Editing a minibinder against dihydrofolate reductase

The target is a dihydrofolate reductase, an enzyme of folate metabolism, from the Bacteroidota/Chlorobiota group.

Target sequence: MTSLVVAVAENNIIGIQGKLPWRLSDDLKFFKHLTENHVLIMGRKTFESLPKKLPNRVHIIVTRNRKYNLDDDDCFVVSCLDEALDFSKTFFGKQAFVIGGGEIYQQALEKKIVDKIYMTRVKAKPEGDTFFMNTNWDNWQEKSRTSFFKGEKNEFDFDIVELIKK

The site spans a strand (C75 to V78), a helix (E83 to T90) and nearby loops, mixing aromatic rings with acidic side chains. A 72-residue minibinder meets it mainly through its first two helices.

Starting binder: MKFFDVFPPELIARFIDYAREGRERLFDNAWKFLKREARRMGYDTERDLFEEYGGESEAEIRRQIFRRLRRQ

Folding the sequences together gives this model.
Amino acid sequence: MTSLVVAVAENNIIGIQGKLPWRLSDDLKFFKHLTENHVLIMGRKTFESLPKKLPNRVHIIVTRNRKYNLDDDDCFVVSCLDEALDFSKTFFGKQAFVIGGGEIYQQALEKKIVDKIYMTRVKAKPEGDTFFMNTNWDNWQEKSRTSFFKGEKNEFDFDIVELIKK
Amino acid sequence: MKFFDVFPPELIARFIDYAREGRERLFDNAWKFLKREARRMGYDTERDLFEEYGGESEAEIRRQIFRRLRRQ
Repeated sequence: MTSLVVAVAENNIIGIQGKLPWRLSDDLKFFKHLTENHVLIMGRKTFESLPKKLPNRVHIIVTRNRKYNLDDDDCFVVSCLDEALDFSKTFFGKQAFVIGGGEIYQQALEKKIVDKIYMTRVKAKPEGDTFFMNTNWDNWQEKSRTSFFKGEKNEFDFDIVELIKK
Repeated sequence: MKFFDVFPPELIARFIDYAREGRERLFDNAWKFLKREARRMGYDTERDLFEEYGGESEAEIRRQIFRRLRRQ
């Protein structure tokens, strides 16, 4: 099973200069719980934007740079998304989560290899330079929705929506 | 005990297929993964690899195995 995980603003922004344009502590807790002990698939820029490697999960990093290497037992470098998906099968009993950036999201949806989407709909219109692609949602069904509210630890209201293929 | 004999056959099959298909980066990733799993099982992978295959370095052993499997 391959899932896609994304937080998207009302104006389709997902990032600014390689970083999230918001701080949503409850979304981060959800993300960490969802992905713990599983496989993350991401582009090099997304990996390098992390303040540190997330513990207890595998990182598969996609880059065309053949000289990019990581000296970490839980990080693996591949040349394209298809290689990431193929190599992720090495980890028996684990799910794969596509976590960005924008180009990797686009490829995953275009290749129709995503079985489930966890979408955080952030109720804001921040400035940004990276957008989530427009897609045809006719083939996706909302399975659940959980609402979270602005407070000390969440800069904005947001919903976490689970989408499954029809 | 042979280095490969401690792993599930389907995992070793993926490792071999990467070599036969000439997919060196995926082979190196699989090698890295097998070493990690062997260490977690308590095996001294450097000692075991040098005892079984010989050579000047682990990287040299890996490359020799890749070339040999690719020719098959």

All structures and binding outcomes here are computed, not measured. Edits are always to the binder, and each design is compared with the working design, the best so far.

If R14H and K32Y are applied, binding is predicted to fall sharply. R14, in helix 1, forms a salt bridge with target D86. K32, in helix 2, donates hydrogen bonds to the target backbone at L70, D72 and C75. Neither replacement offers a long, positively charged arm, and the complex cannot be modelled reliably.

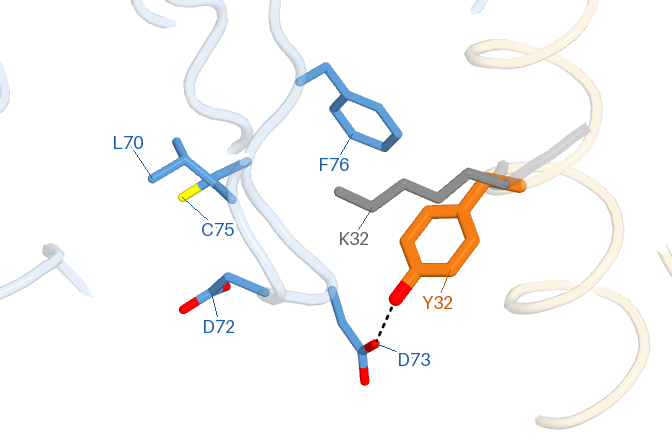
K32Y near target L70, D72 and C75, with the old side chain gray, the new one orange and target residues blue. In every panel, a dashed line is a polar contact in that particular model; a bond that most other predictions lack is treated as absent in the text.

With N29R and R40H, the predicted association is strongly disfavored. Both sit in helix 2, where N29 lies against target F76 and F87 and hydrogen-bonds to the V77 backbone, and R40 pairs with target D74. Arginine may be too long for the snug position 29, but the binder's placement is too uncertain to tell.

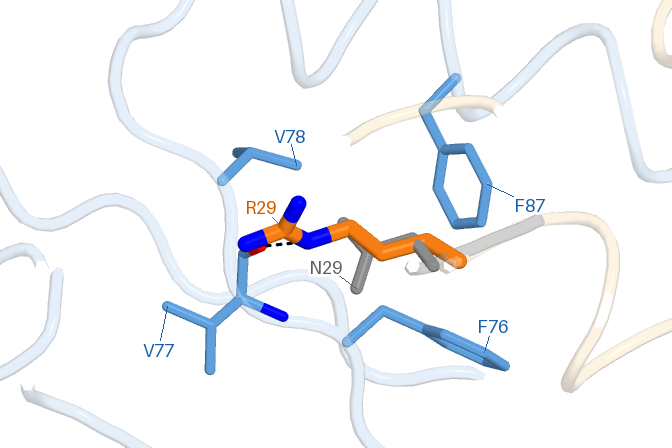
N29R near target F76, V77 and F87.

With R25A and L26H, the binder is expected to bind less tightly. Alanine gives up the hydrogen bonds R25 makes from helix 2 to the target backbone at N65 and Y68. Next door, histidine keeps leucine's contact with target E83 but loses F87, plausibly because a polar ring suits that hydrophobic surface less well.

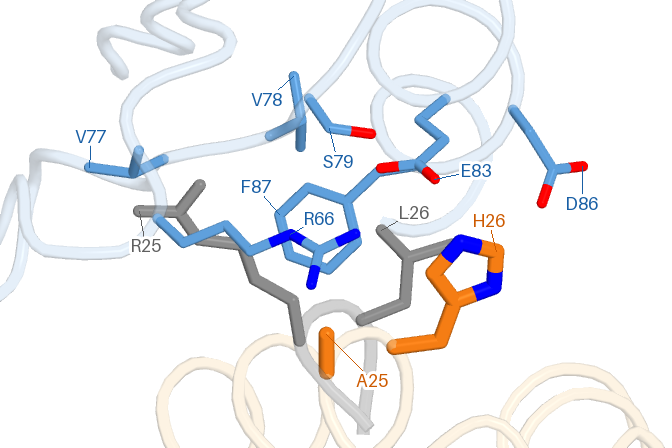
R25A and L26H near target V77, E83 and F87.

The next design combines K32Y and R40N, and the predicted outcome is a steep decline. Neither new residue holds on to the target, so K32's backbone hydrogen bonds and R40's salt bridge both disappear. Removing positive charges beside an acidic loop is a likely cause.

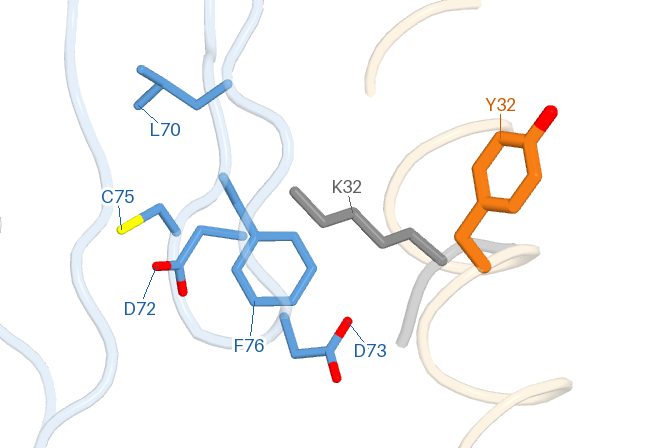
K32Y near target L70, D72, D73 and C75.

There is reason to expect that E10K and L11Q make binding weaker. Both original residues rest against target F92 from helix 1. Lysine loses that contact and glutamine only grazes T90 and F92, suggesting that the ring is left less well covered.

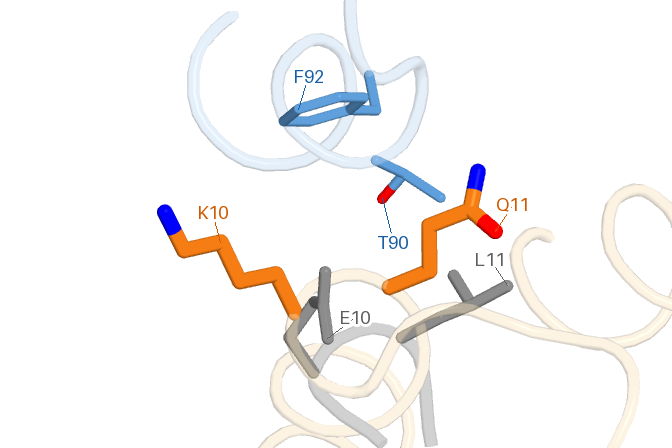
E10K and L11Q near target T90 and F92.

If L11M and K32F are applied, predicted binding drops steeply, and no dependable arrangement emerges. Methionine keeps position 11 hydrophobic, whereas phenylalanine cannot donate any of lysine's hydrogen bonds. That makes K32F the likelier culprit, though it is not tested alone.

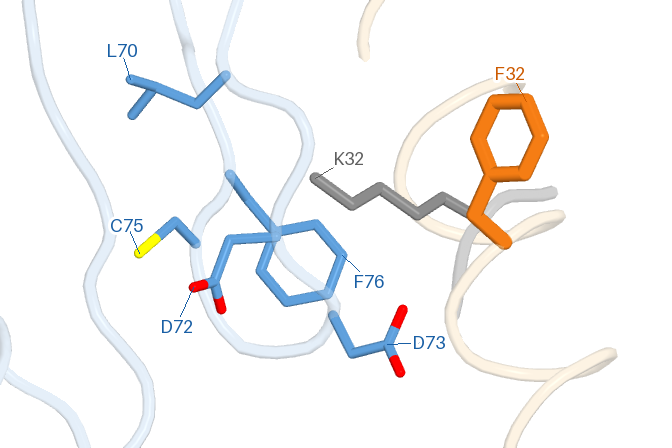
K32F near target L70, D72 and C75.

For the binder carrying L26A and R40D, association is predicted to be heavily disfavored. Alanine no longer reaches target E83 or F87. Aspartate loses the salt bridge to target D74 and brings a negative charge to an acidic neighborhood. Either could account for the decline.

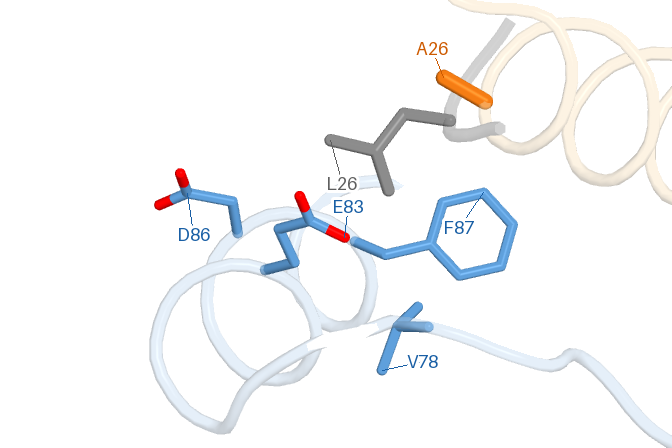
L26A near target E83 and F87.

With Y18F and F33Y, the binder is expected to bind more tightly. Position 18, in helix 1, sheds a hydroxyl and still meets target F87. Position 33, in helix 2, gains one and still meets target F76, T90 and F91. Meanwhile R25 loses its backbone hydrogen bonds, so the contacts do not explain the gain. Both edits enter the working design.

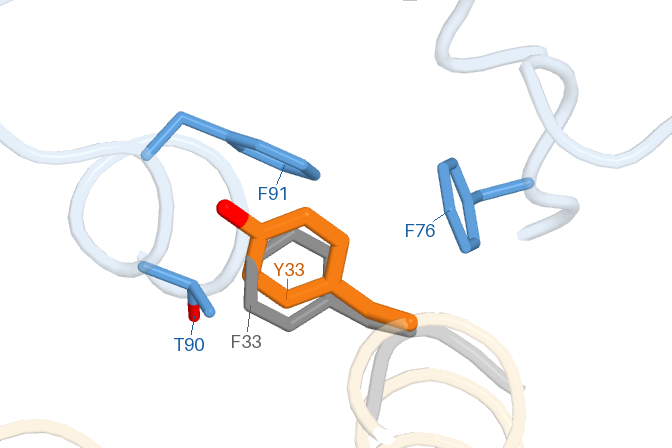
F33Y near target F76, T90 and F91.

The next edits are R25E and L69F, and the predicted outcome is essentially no change. R25 now only brushes the target, and glutamate likewise just skims target S79, so there seems little to lose. Position 69, in helix 4, makes no lasting contact. Binder R23 gains a salt bridge to target E83, but the working design stands.

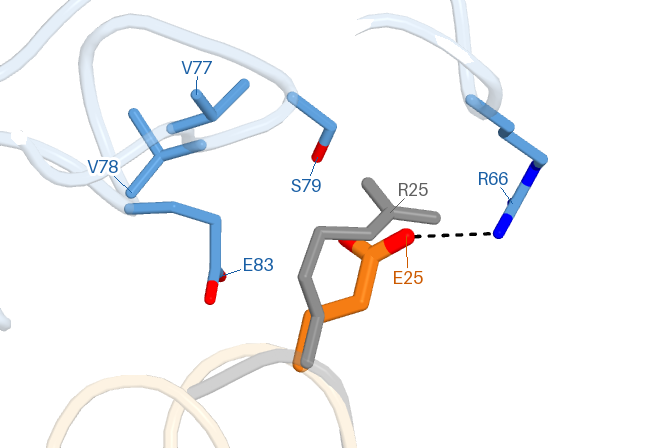
R25E near target V78, S79 and E83.

There is reason to expect that F18N and R25Y make binding much weaker. The binder's position becomes uncertain. Since R25 is only loosely engaged, the more plausible cause is replacing the ring against target F87 with a small polar amide, although tyrosine may also fit poorly.

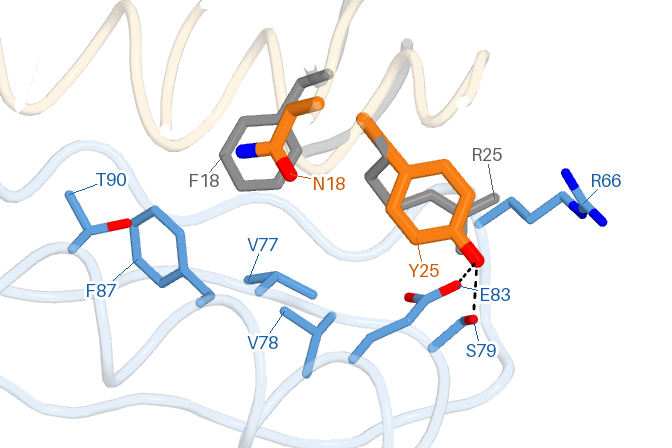
F18N and R25Y near target V78, S79 and F87.

If R25E and T45P are applied, binding is predicted to go up. This time E25 settles against target V78 and hydrogen-bonds to the backbone and side chain of S79, despite the like charge of E83 nearby. Binder R23 again pairs with E83. P45, in helix 3, lies off the interface. Because R25E gave no gain alongside L69F, proline may contribute indirectly, perhaps by shaping the fold. Both edits are carried forward.

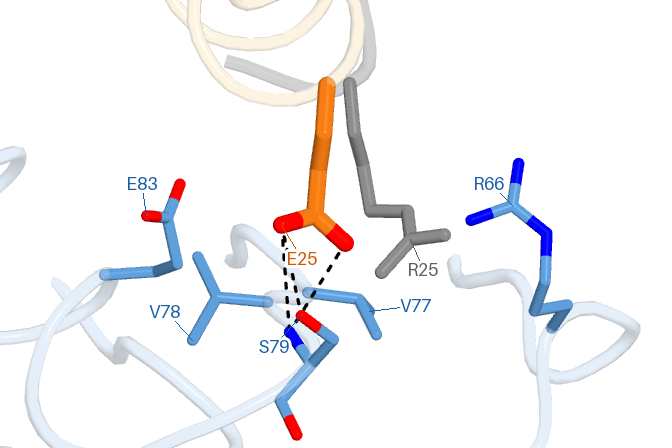
R25E near target V78, S79 and E83.

With R14N and Y33G, the predicted association is strongly disfavored. Asparagine touches target T90 but loses arginine's salt bridge and hydrogen bond to D86. Glycine leaves only a trace of contact with target F76, where tyrosine also covered T90 and F91, and it may loosen helix 2.

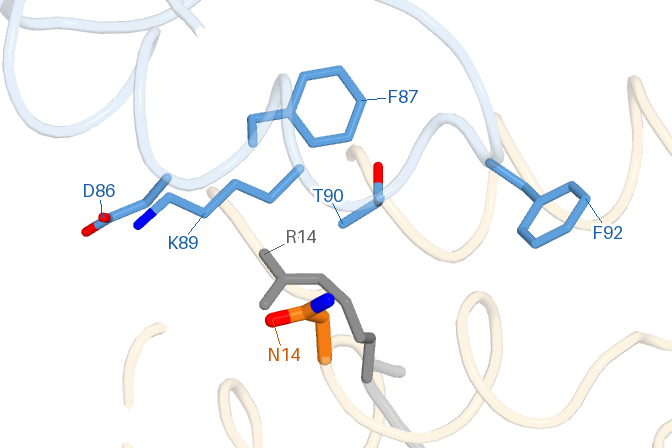
R14N near target D86, K89 and T90.

With E25R and D48A, the binder is expected to bind about as tightly. Arginine trades the hydrogen bonds to target S79 for others to the backbone of Y68 and V77, so position 25 seems able to use either charge. Position 48, in helix 3, stays clear of the target. The working design keeps E25 and D48.

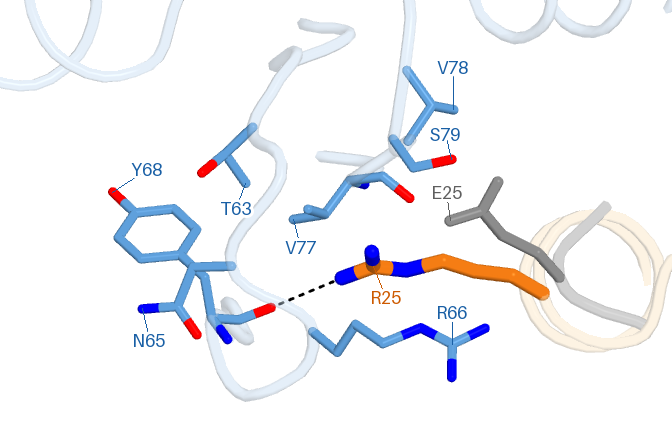
E25R near target Y68, V77 and S79.

The binder next receives R23N and R36I, and the predicted outcome is an improvement. In the loop before helix 2, asparagine replaces salt bridges to target E83 and D86 with a hydrogen bond to E83. In helix 2, isoleucine keeps contact with target D73 but gives up the salt bridge to D74. Exposed salt bridges often add little because water competes for the charges, yet the contacts offer no clear reason for a gain. Both edits join the working design.

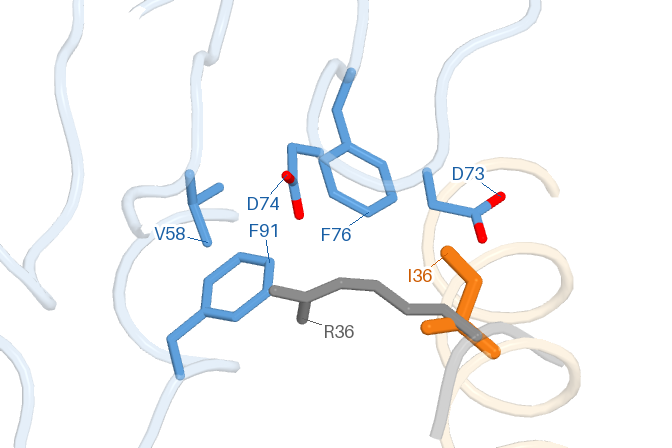
R36I near target D73, D74 and F76.

There is reason to expect that E25F and K32N make binding far weaker. Phenylalanine lies along target V77 to S79 but cannot keep glutamate's hydrogen bonds. Asparagine, apparently too short, loses lysine's hold on the target backbone. Every design that replaces K32 fares badly, though each carries a second edit.

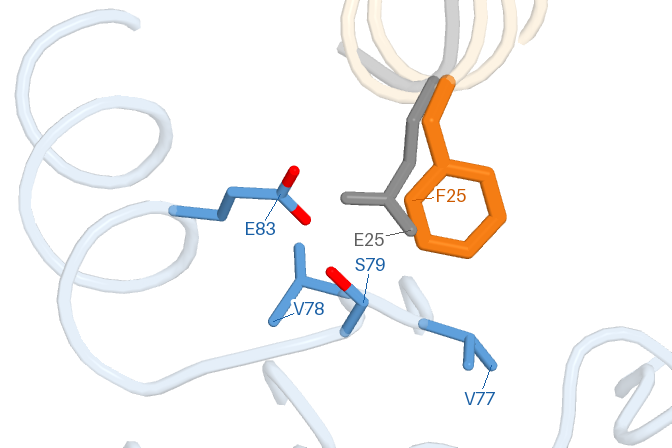
E25F near target V77, V78 and S79.

If R14E and I36L are applied, binding is predicted to go down sharply. Leucine touches target D73 much as isoleucine does. Glutamate contacts target K89 and T90 but loses the bonds to D86, whose charge it now shares. The charge reversal is the probable cause, and the working design stays.

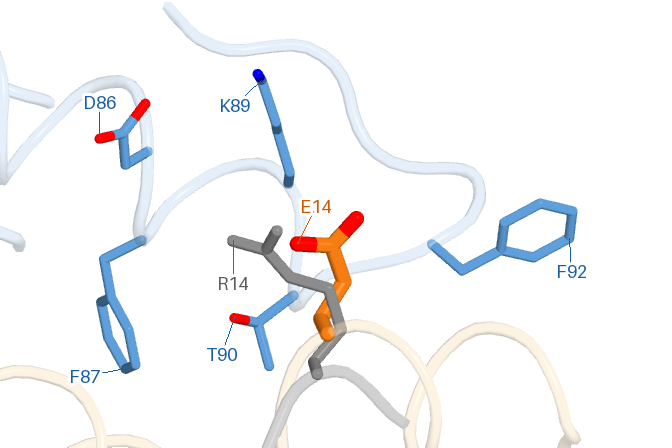
R14E near target D86, K89 and T90.

The best design overall carries Y18F, R23N, R25E, F33Y, R36I and T45P. It is predicted to bind far better than the start, with a confidently modelled interface.

Final binder: MKFFDVFPPELIARFIDFAREGNEELFDNAWKYLKIEARRMGYDPERDLFEEYGGESEAEIRRQIFRRLRRQ

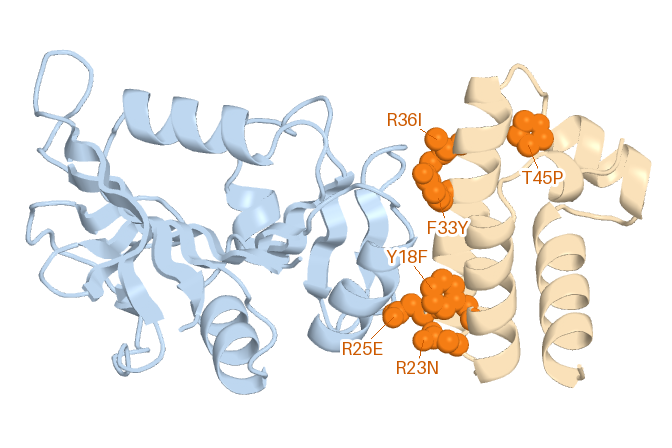
The final complex, with the target pale blue, the binder pale orange and side chains that differ from the start as orange spheres.

Since edits come in pairs, what this target wants is inferred from patterns. The predictions favor long, positive side chains at two binder positions: R14 for target D86, and K32 for the target backbone at L70, D72 and C75. They favor covering the target's aromatic surface, with F18 and L26 against F87, Y33 against F76 and F91, and a compact N29 that also hydrogen-bonds to the V77 backbone. Binder E10 and L11, near target F92, are best left alone, as is R40, although it makes no steady contact in the final model.

Binder position 25 accepts glutamate or arginine, both able to hydrogen-bond, and positions 23 and 36 do well with uncharged asparagine and isoleucine. The predictions argue against rings or a short side chain at 32, losing arginine at 14, rings at 25, and small or polar substitutes for the hydrophobic side chains at 18, 26 and 33.